The target, a DUF5071 domain-containing protein from Streptomyces: MPDPTPAARSLSQAIDGGDSRQVNETTREFVEKLTFATADEILAMLEDVLTEDWMALPPWARNLAYRLACLQRPDDPQLLREAASDLLSFGPDWDTFAEDLKRRAAKLE

The starting binder, a nanobody (VHH): QLQLVESGGGLVQAGGSMRLSCAASRNDGIAYMGWHRQAPGKQRELVAKIFEDRTKYADSVKGRFTISRDNTKNTVYLQMNSLKVEDTAVYYCAAELYFEPLPYWGQGTQVTVSS

Here is the predicted structure of the unmutated complex.
């Protein structure tokens, strides 16, 4: 089954090891696993990985994971708010995107 | 286009201290900054990483090394105390960006700890 958790851990380890070929290969597998994962599997991966090490995933990987989950469940206001909260953790450059997610959540609640 | 320039390496006696610096050519788009090292015959390993007030350290350096970041100068530092011969390695500065999948790396600076 397309569980993204092992792929997320492999990506994190490849980045820490600094091998560009491994980073490229694990990035490809991570994106593939996310693409075929359900929103629930993506969110479980995020909880498992980020609770263990909040900096385990690069910001682009966190953002992609939330975007794919939100595409699958565009009418889930709690998910949209969680995705917005993650973007705000990275400072004001993301505020426009985070506010859009919050407006969409408010319309659904 | 992002360039990372390390400085501060060199030769030091065991038990000594050394401070590494890494200047980034710009600050926009950078999230995580950190230090990795590669000893002869070993794989590169994470030493320390920082984002805002969050830090993490390899177990082998906890309590001896301190990472810090000065965003006004786009610079990250590694203060290395109580150095051991095992800390001998090339130390690399790294930056992970918000939108790019590959980290940016500096050229590395040699740290040699003699007994």
């Amino acid at each position: 089954m397309p569980d993204p958790t092992p792929a997320a851990r492999s990506l994190s380890q490849a980045i820490d090891g600094g091998d560009s070929r491994q980073v490229n290969e694990t990035t490809r597998e991570f994106v593939e696993k996310l693409t075929f994962a359900t929103a629930d599997e993506i969110l479980a991966m995020l909880e498992d990985v980020l609770t263990e090490d909040w900096m385990a995933l690069p910001p682009w990987a966190r953002n992609l994971a939330y975007r794919l989950a939100c595409l699958q469940r565009p009418d889930d206001p709690q998910l949209l708010r969680e995705a917005a909260s993650d973007l705000l953790s990275f400072g004001p450059d993301w505020d426009t995107f985070a506010e859009d997610l919050k407006r969409r959540a408010a319309k659904l609640e | 286009q992002l360039q990372l320039v390390e400085s501060g390496g060199g030769l030091v006696q065991a038990g000594g201290s050394m401070r590494l610096s890494c200047a980034a050519s710009r600050n926009d788009g950078i999230a995580y900054m950190g230090w990795h090292r590669q000893a002869p015959g070993k794989q590169r390993e994470l030493v320390a990483k920082i984002f805002e007030d969050r830090t993490k350290y390899a177990d082998s350096v906890k309590g001896r090394f301190t990472i810090s970041r000065d965003n006004t100068k786009n610079t990250v530092y590694l203060q290395m105390n109580s150095l051991k011969v095992e800390d001998t390695a090339v130390y690399y500065c790294a930056a992970e960006l918000y939108f790019e999948p590959l980290p940016y790396w500096g050229q590395g600076t040699q740290v040699t700890v003699s007994s």

The site spanned helices and loops of the target, offering nonpolar surfaces (I15, V23, W54, M55, P58, P59, W60, F90, W94), the acids D16 and D53, and exposed backbone around L57 and S89. Residues are numbered sequentially along each chain, not by an antibody scheme. All structures, and all gains or losses in binding, were computed rather than measured. Each trial mutated the best design so far, called the parent sequence.

## Trial 1: A31P/R54I

Relative to the starting sequence, A31P/R54I weakened the predicted interaction. In CDR1, proline kept alanine's contact with target P59 and added F90, while in CDR2 isoleucine lay against target W54 as arginine had. Binder E96 lost touch with target I15, but the contacts did not clearly explain the decline. Neither mutation was kept.

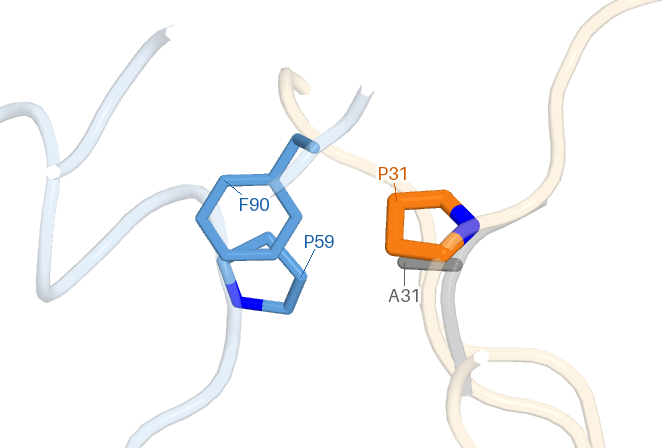
A31P beside target P59 and F90, with the old side chain gray, the new one orange and target residues blue. Only one of the repeated predictions is pictured each time, with dashes for its possible hydrogen bonds; a bond that most other predictions lack is treated as absent in the text.

## Trial 2: A31G/F51H/Y98H

Given A31G/F51H/Y98H, the nanobody was expected to bind better, and this became the parent sequence. In CDR2, H51 preserved phenylalanine's packing against target W54 and F90 and added a hydrogen bond to the S89 backbone, which a phenyl ring cannot make. In CDR3, H98 still met target P59, F90 and W94, though without the former hydrogen bonds to W60 and F90. G31 only grazed the target. The new bond may have helped, but no mutation was tested alone.

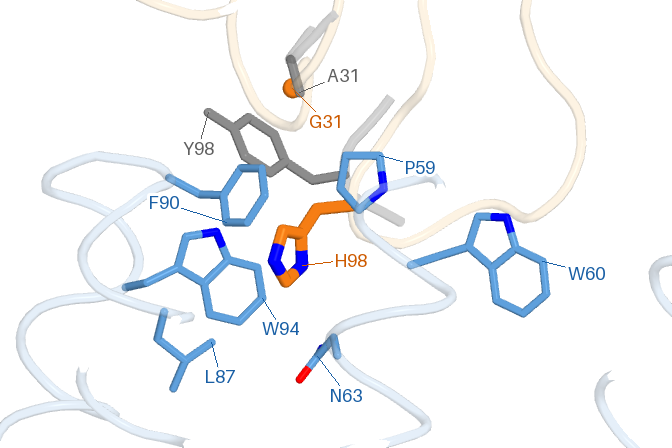
Y98H and A31G near target P59, W60, F90 and W94.

## Trial 3: Y32L

When Y32L was introduced, predicted binding fell sharply, so the parent sequence stood. This CDR1 tyrosine had nestled among target M55, L57, P58, P59 and F90 and hydrogen-bonded to the L57 backbone. The leucine variant could not be placed reliably on the target, suggesting that a greasy side chain was no substitute for the ring and its hydroxyl.

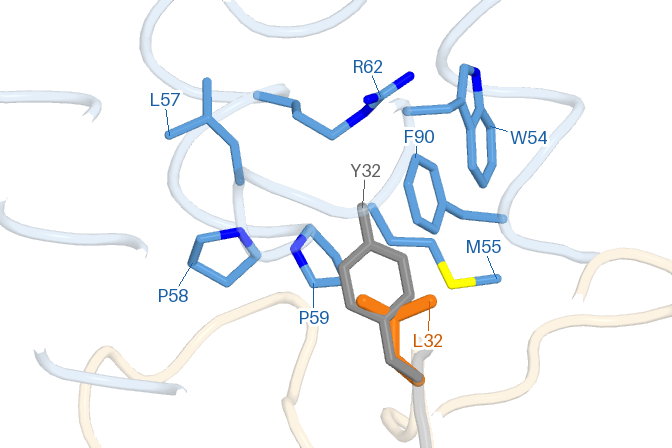
Y32L among target M55, L57, P58, P59 and F90.

## Trial 4: Y32M/K56H/P101Y

Compared with the parent sequence, Y32M/K56H/P101Y made the modelled interaction far weaker and was discarded. It removed the tyrosine at 32, the CDR2 lysine that formed a salt bridge with target D53, and the CDR3 proline resting on target W60. No dependable complex emerged, so the blame could not be divided.

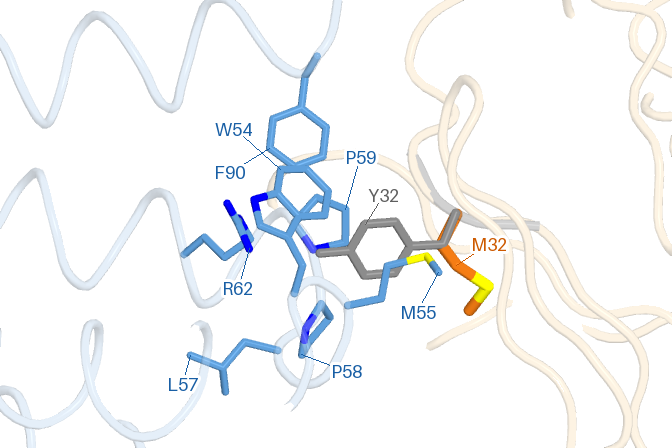
Y32M laid onto the earlier design's pose, near target M55, L57, P59 and F90.

## Trial 5: G31I

With G31I, the nanobody was predicted to bind worse, and glycine stayed. Isoleucine pressed against target P59 and F90, which glycine had only brushed, but binder Y32 lost its packing with target L57, and binder E96 with target I15. Bulk here may have nudged more useful contacts out of place.

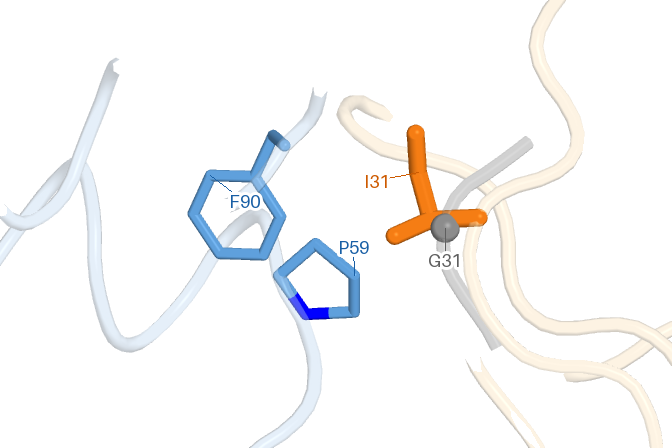
G31I beside target P59 and F90.

## Trial 6: E52R

Introducing E52R improved predicted binding, and the mutation was carried forward. The CDR2 glutamate had scarcely reached target S89 and G91, whereas arginine lay against S89 and hydrogen-bonded to the backbone of L88 and S89. Arginine's long reach and ability to donate hydrogen bonds to backbone carbonyls probably explained the gain.

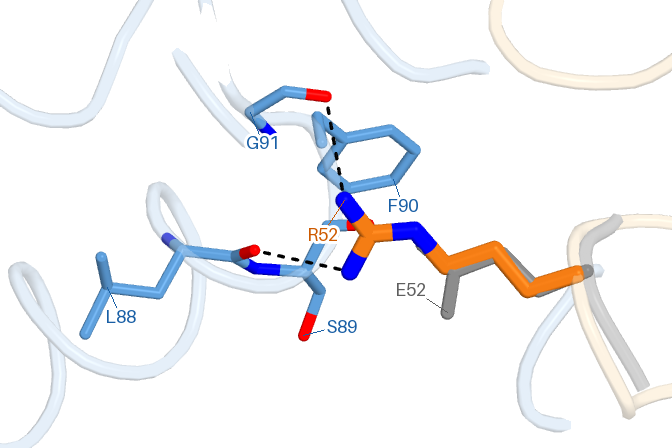
E52R beside target L88, S89, F90 and G91.

## Trial 7: Y32L/I50L/F99Y

Against the new parent sequence, Y32L/I50L/F99Y made the computed interaction much weaker and was dropped. I50 in CDR2 had hardly touched target M55, and F99 in CDR3 had leaned on target W94. The variant had no trustworthy binding mode to inspect, but Y32L had been very damaging alone and could have sufficed again.

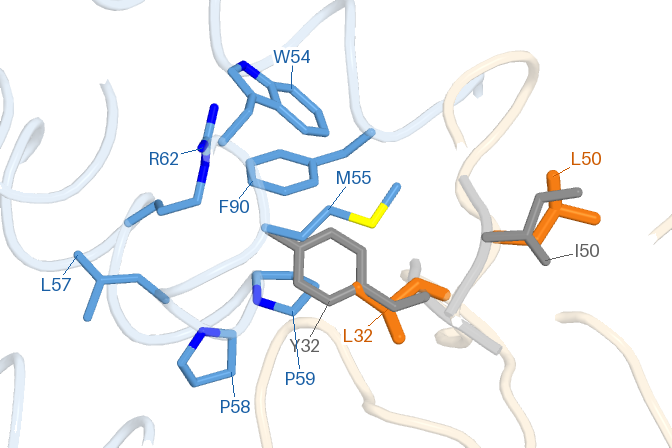
Y32L and I50L near target M55, L57, P59 and F90.

## Trial 8: Y32F/H51F/E96H

Given Y32F/H51F/E96H, the nanobody was expected to bind far worse, leaving the parent sequence in place. Both phenylalanines packed extensively, and H96 in CDR3 still met target I15. Yet position 32 lost its hydrogen bond to target L57, position 51 its bond to target S89, and binder R52 its bond to target L88. New contacts elsewhere did not compensate, suggesting that the polar atoms on those rings mattered.

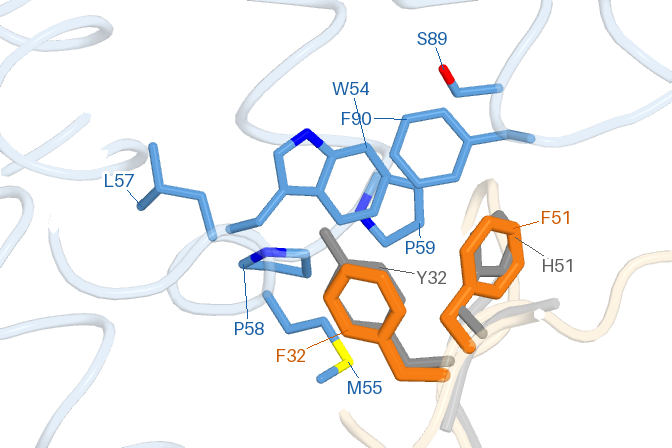
Y32F and H51F near target W54, L57, S89 and F90.

## Trial 9: K49M/K56H

When K49M/K56H was introduced, predicted binding was greatly weakened, and both lysines were retained. In CDR2, K49 had formed a salt bridge with target D16 and K56 with target D53, and both had touched target M55. Methionine is uncharged and histidine mostly so, which may be why no convincing complex was found.

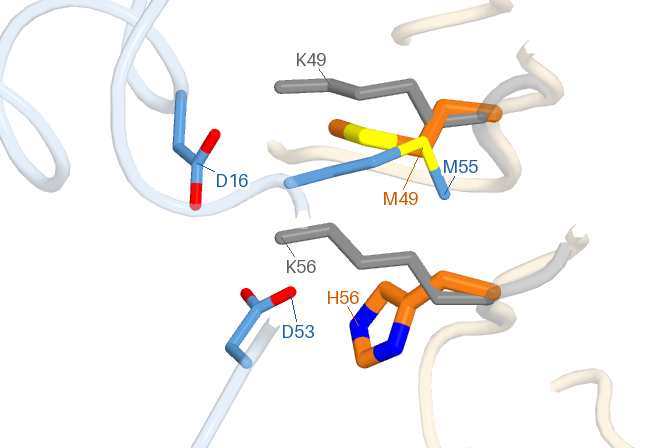
K49M/K56H laid onto the earlier design's pose, near target D16, D53 and M55.

## Trial 10: E96R

Relative to the parent sequence, E96R made the predicted interaction far weaker and was rejected. Glutamate had rested against target I15, while the arginine variant had no reliable placement. The longer side chain or reversed charge may have been responsible, but that modest contact did not explain so large a loss.

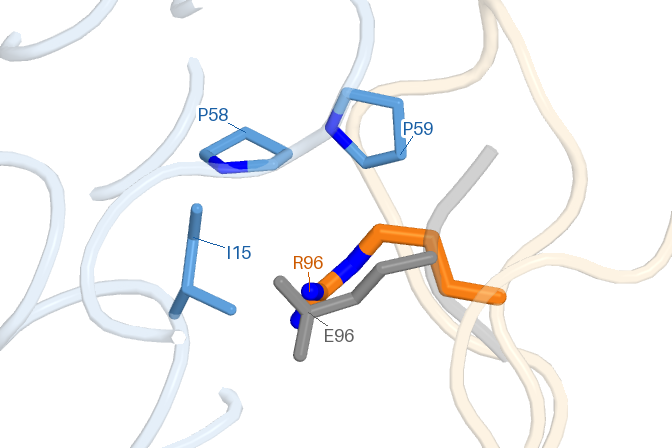
E96R near target I15, P58 and P59.

## Trial 11: R52E/E96N

With R52E/E96N, the nanobody was predicted to bind much worse, so neither mutation was adopted. Returning to glutamate erased the hydrogen bonds to target L88 and S89, and N96 no longer packed against target I15. The binder's salt bridges also rearranged. The loss was consistent with the earlier benefit of R52, although E96N may have contributed.

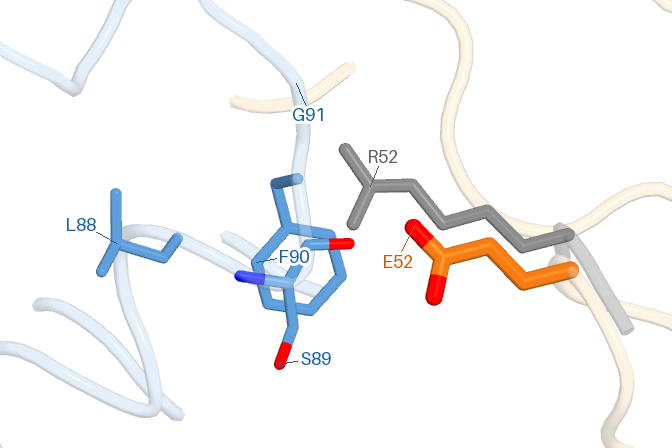
R52E beside target L88, S89, F90 and G91.

## Trial 12: E100S/P103I

Introducing E100S/P103I into CDR3 improved modelled binding and gave a new parent sequence. Proline had touched target I15, whereas isoleucine covered both I15 and V23, as binder E96 and L102 gave up those contacts. Framework H36 gained a hydrogen bond to the target's I15 backbone, and S100, like glutamate, merely skimmed target W60. Better nonpolar packing was a plausible cause, though removing a negative charge could also have helped.

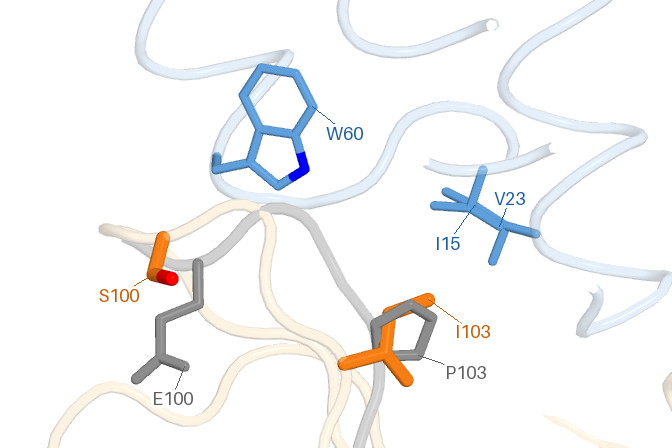
P103I and E100S near target I15, V23 and W60.

## Trial 13: H51F/R52K/T55Y

Compared with that parent sequence, H51F/R52K/T55Y made the computed interaction far weaker and was set aside. F51 lost the hydrogen bond to target S89. R52 had by now bonded to the backbone of target L88, S89 and G91, which lysine only grazed, hinting that positive charge alone was insufficient. Binder position 55, also in CDR2, stayed at the fringe of target M55.

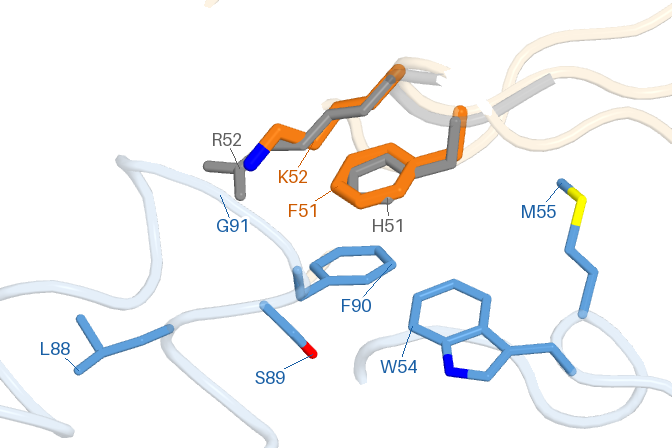
H51F and R52K near target W54, L88, S89, F90 and G91.

## Trial 14: D28K/Y32W/T55Y

Given D28K/Y32W/T55Y, the nanobody was expected to bind far worse, and the parent sequence was unchanged. Tryptophan reached target W54 and R62 but lost tyrosine's packing and hydrogen bond with target L57. Binder positions 28 and 55 made only glancing contact before and after, leaving Y32W the likeliest, though unproven, cause.

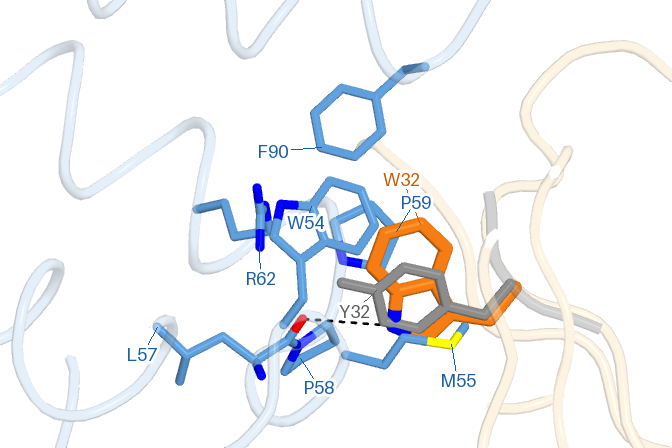
Y32W among target W54, L57, P59, R62 and F90.

## Trial 15: H51F/R54Y

When H51F/R54Y was introduced, predicted binding dropped steeply, and the pair was discarded. Binder Y54 kept arginine's contact with target W54 and added M55, but F51 again could not hydrogen-bond to target S89. Binder R52 also lost its bond to target G91. Extra packing apparently failed to replace these polar contacts.

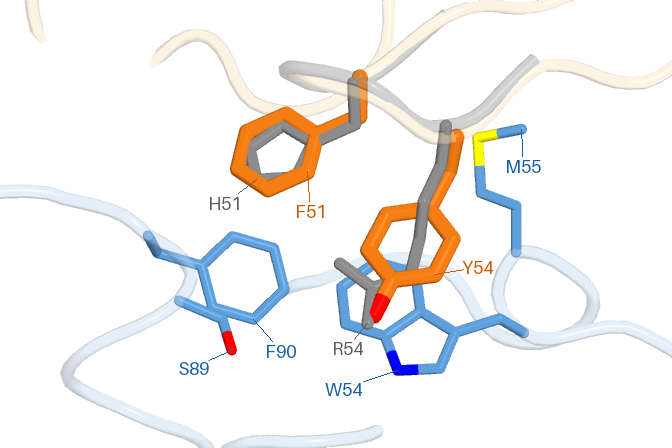
H51F/R54Y near target W54, M55, S89 and F90.

## Trial 16: T55W

Relative to the parent sequence, T55W weakened the predicted interaction and was not kept. Tryptophan, like threonine, hardly met target M55, and binder Y32 gained contact with target W54. These contacts did not explain the loss.

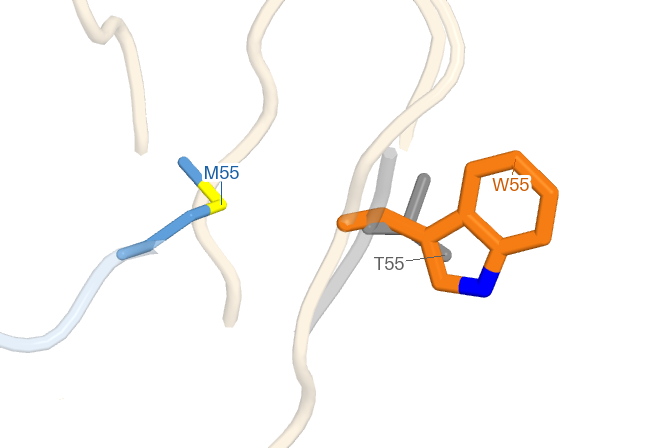
T55W beside target M55.

## The resulting design

The best design came from trial 12 and carried A31G/F51H/E52R/Y98H/E100S/P103I. It was predicted to bind far better than the starting nanobody, with a confidently modelled interface.

Its sequence: QLQLVESGGGLVQAGGSMRLSCAASRNDGIGYMGWHRQAPGKQRELVAKIHRDRTKYADSVKGRFTISRDNTKNTVYLQMNSLKVEDTAVYYCAAELHFSPLIYWGQGTQVTVSS

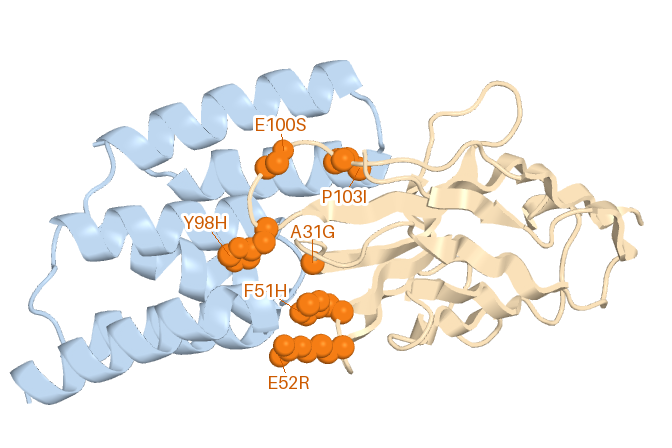
The whole final complex, with the target pale blue, the binder pale orange and side chains that differ from the start as orange spheres.

The predictions favored side chains that combined packing with hydrogen bonds to the target's backbone: tyrosine at binder position 32 for target L57, histidine at 51 for target S89, and arginine at 52 for target L88, S89 and G91. They also favored keeping lysines at 49 and 56 opposite target D16 and D53. In CDR3, the preferred design set the rings of H98 and F99 against target W94, and I103 against target I15 and V23. Of these positions, only 32 and 52 were tested alone.

The predictions argued against replacing binder Y32, even with another aromatic residue, removing both lysines, or putting arginine at 96. Every combination that restored phenylalanine at 51 also fared badly. Bulk from isoleucine at 31 or tryptophan at 55 was disfavored too, so a larger side chain or an added contact was no guarantee of better predicted binding.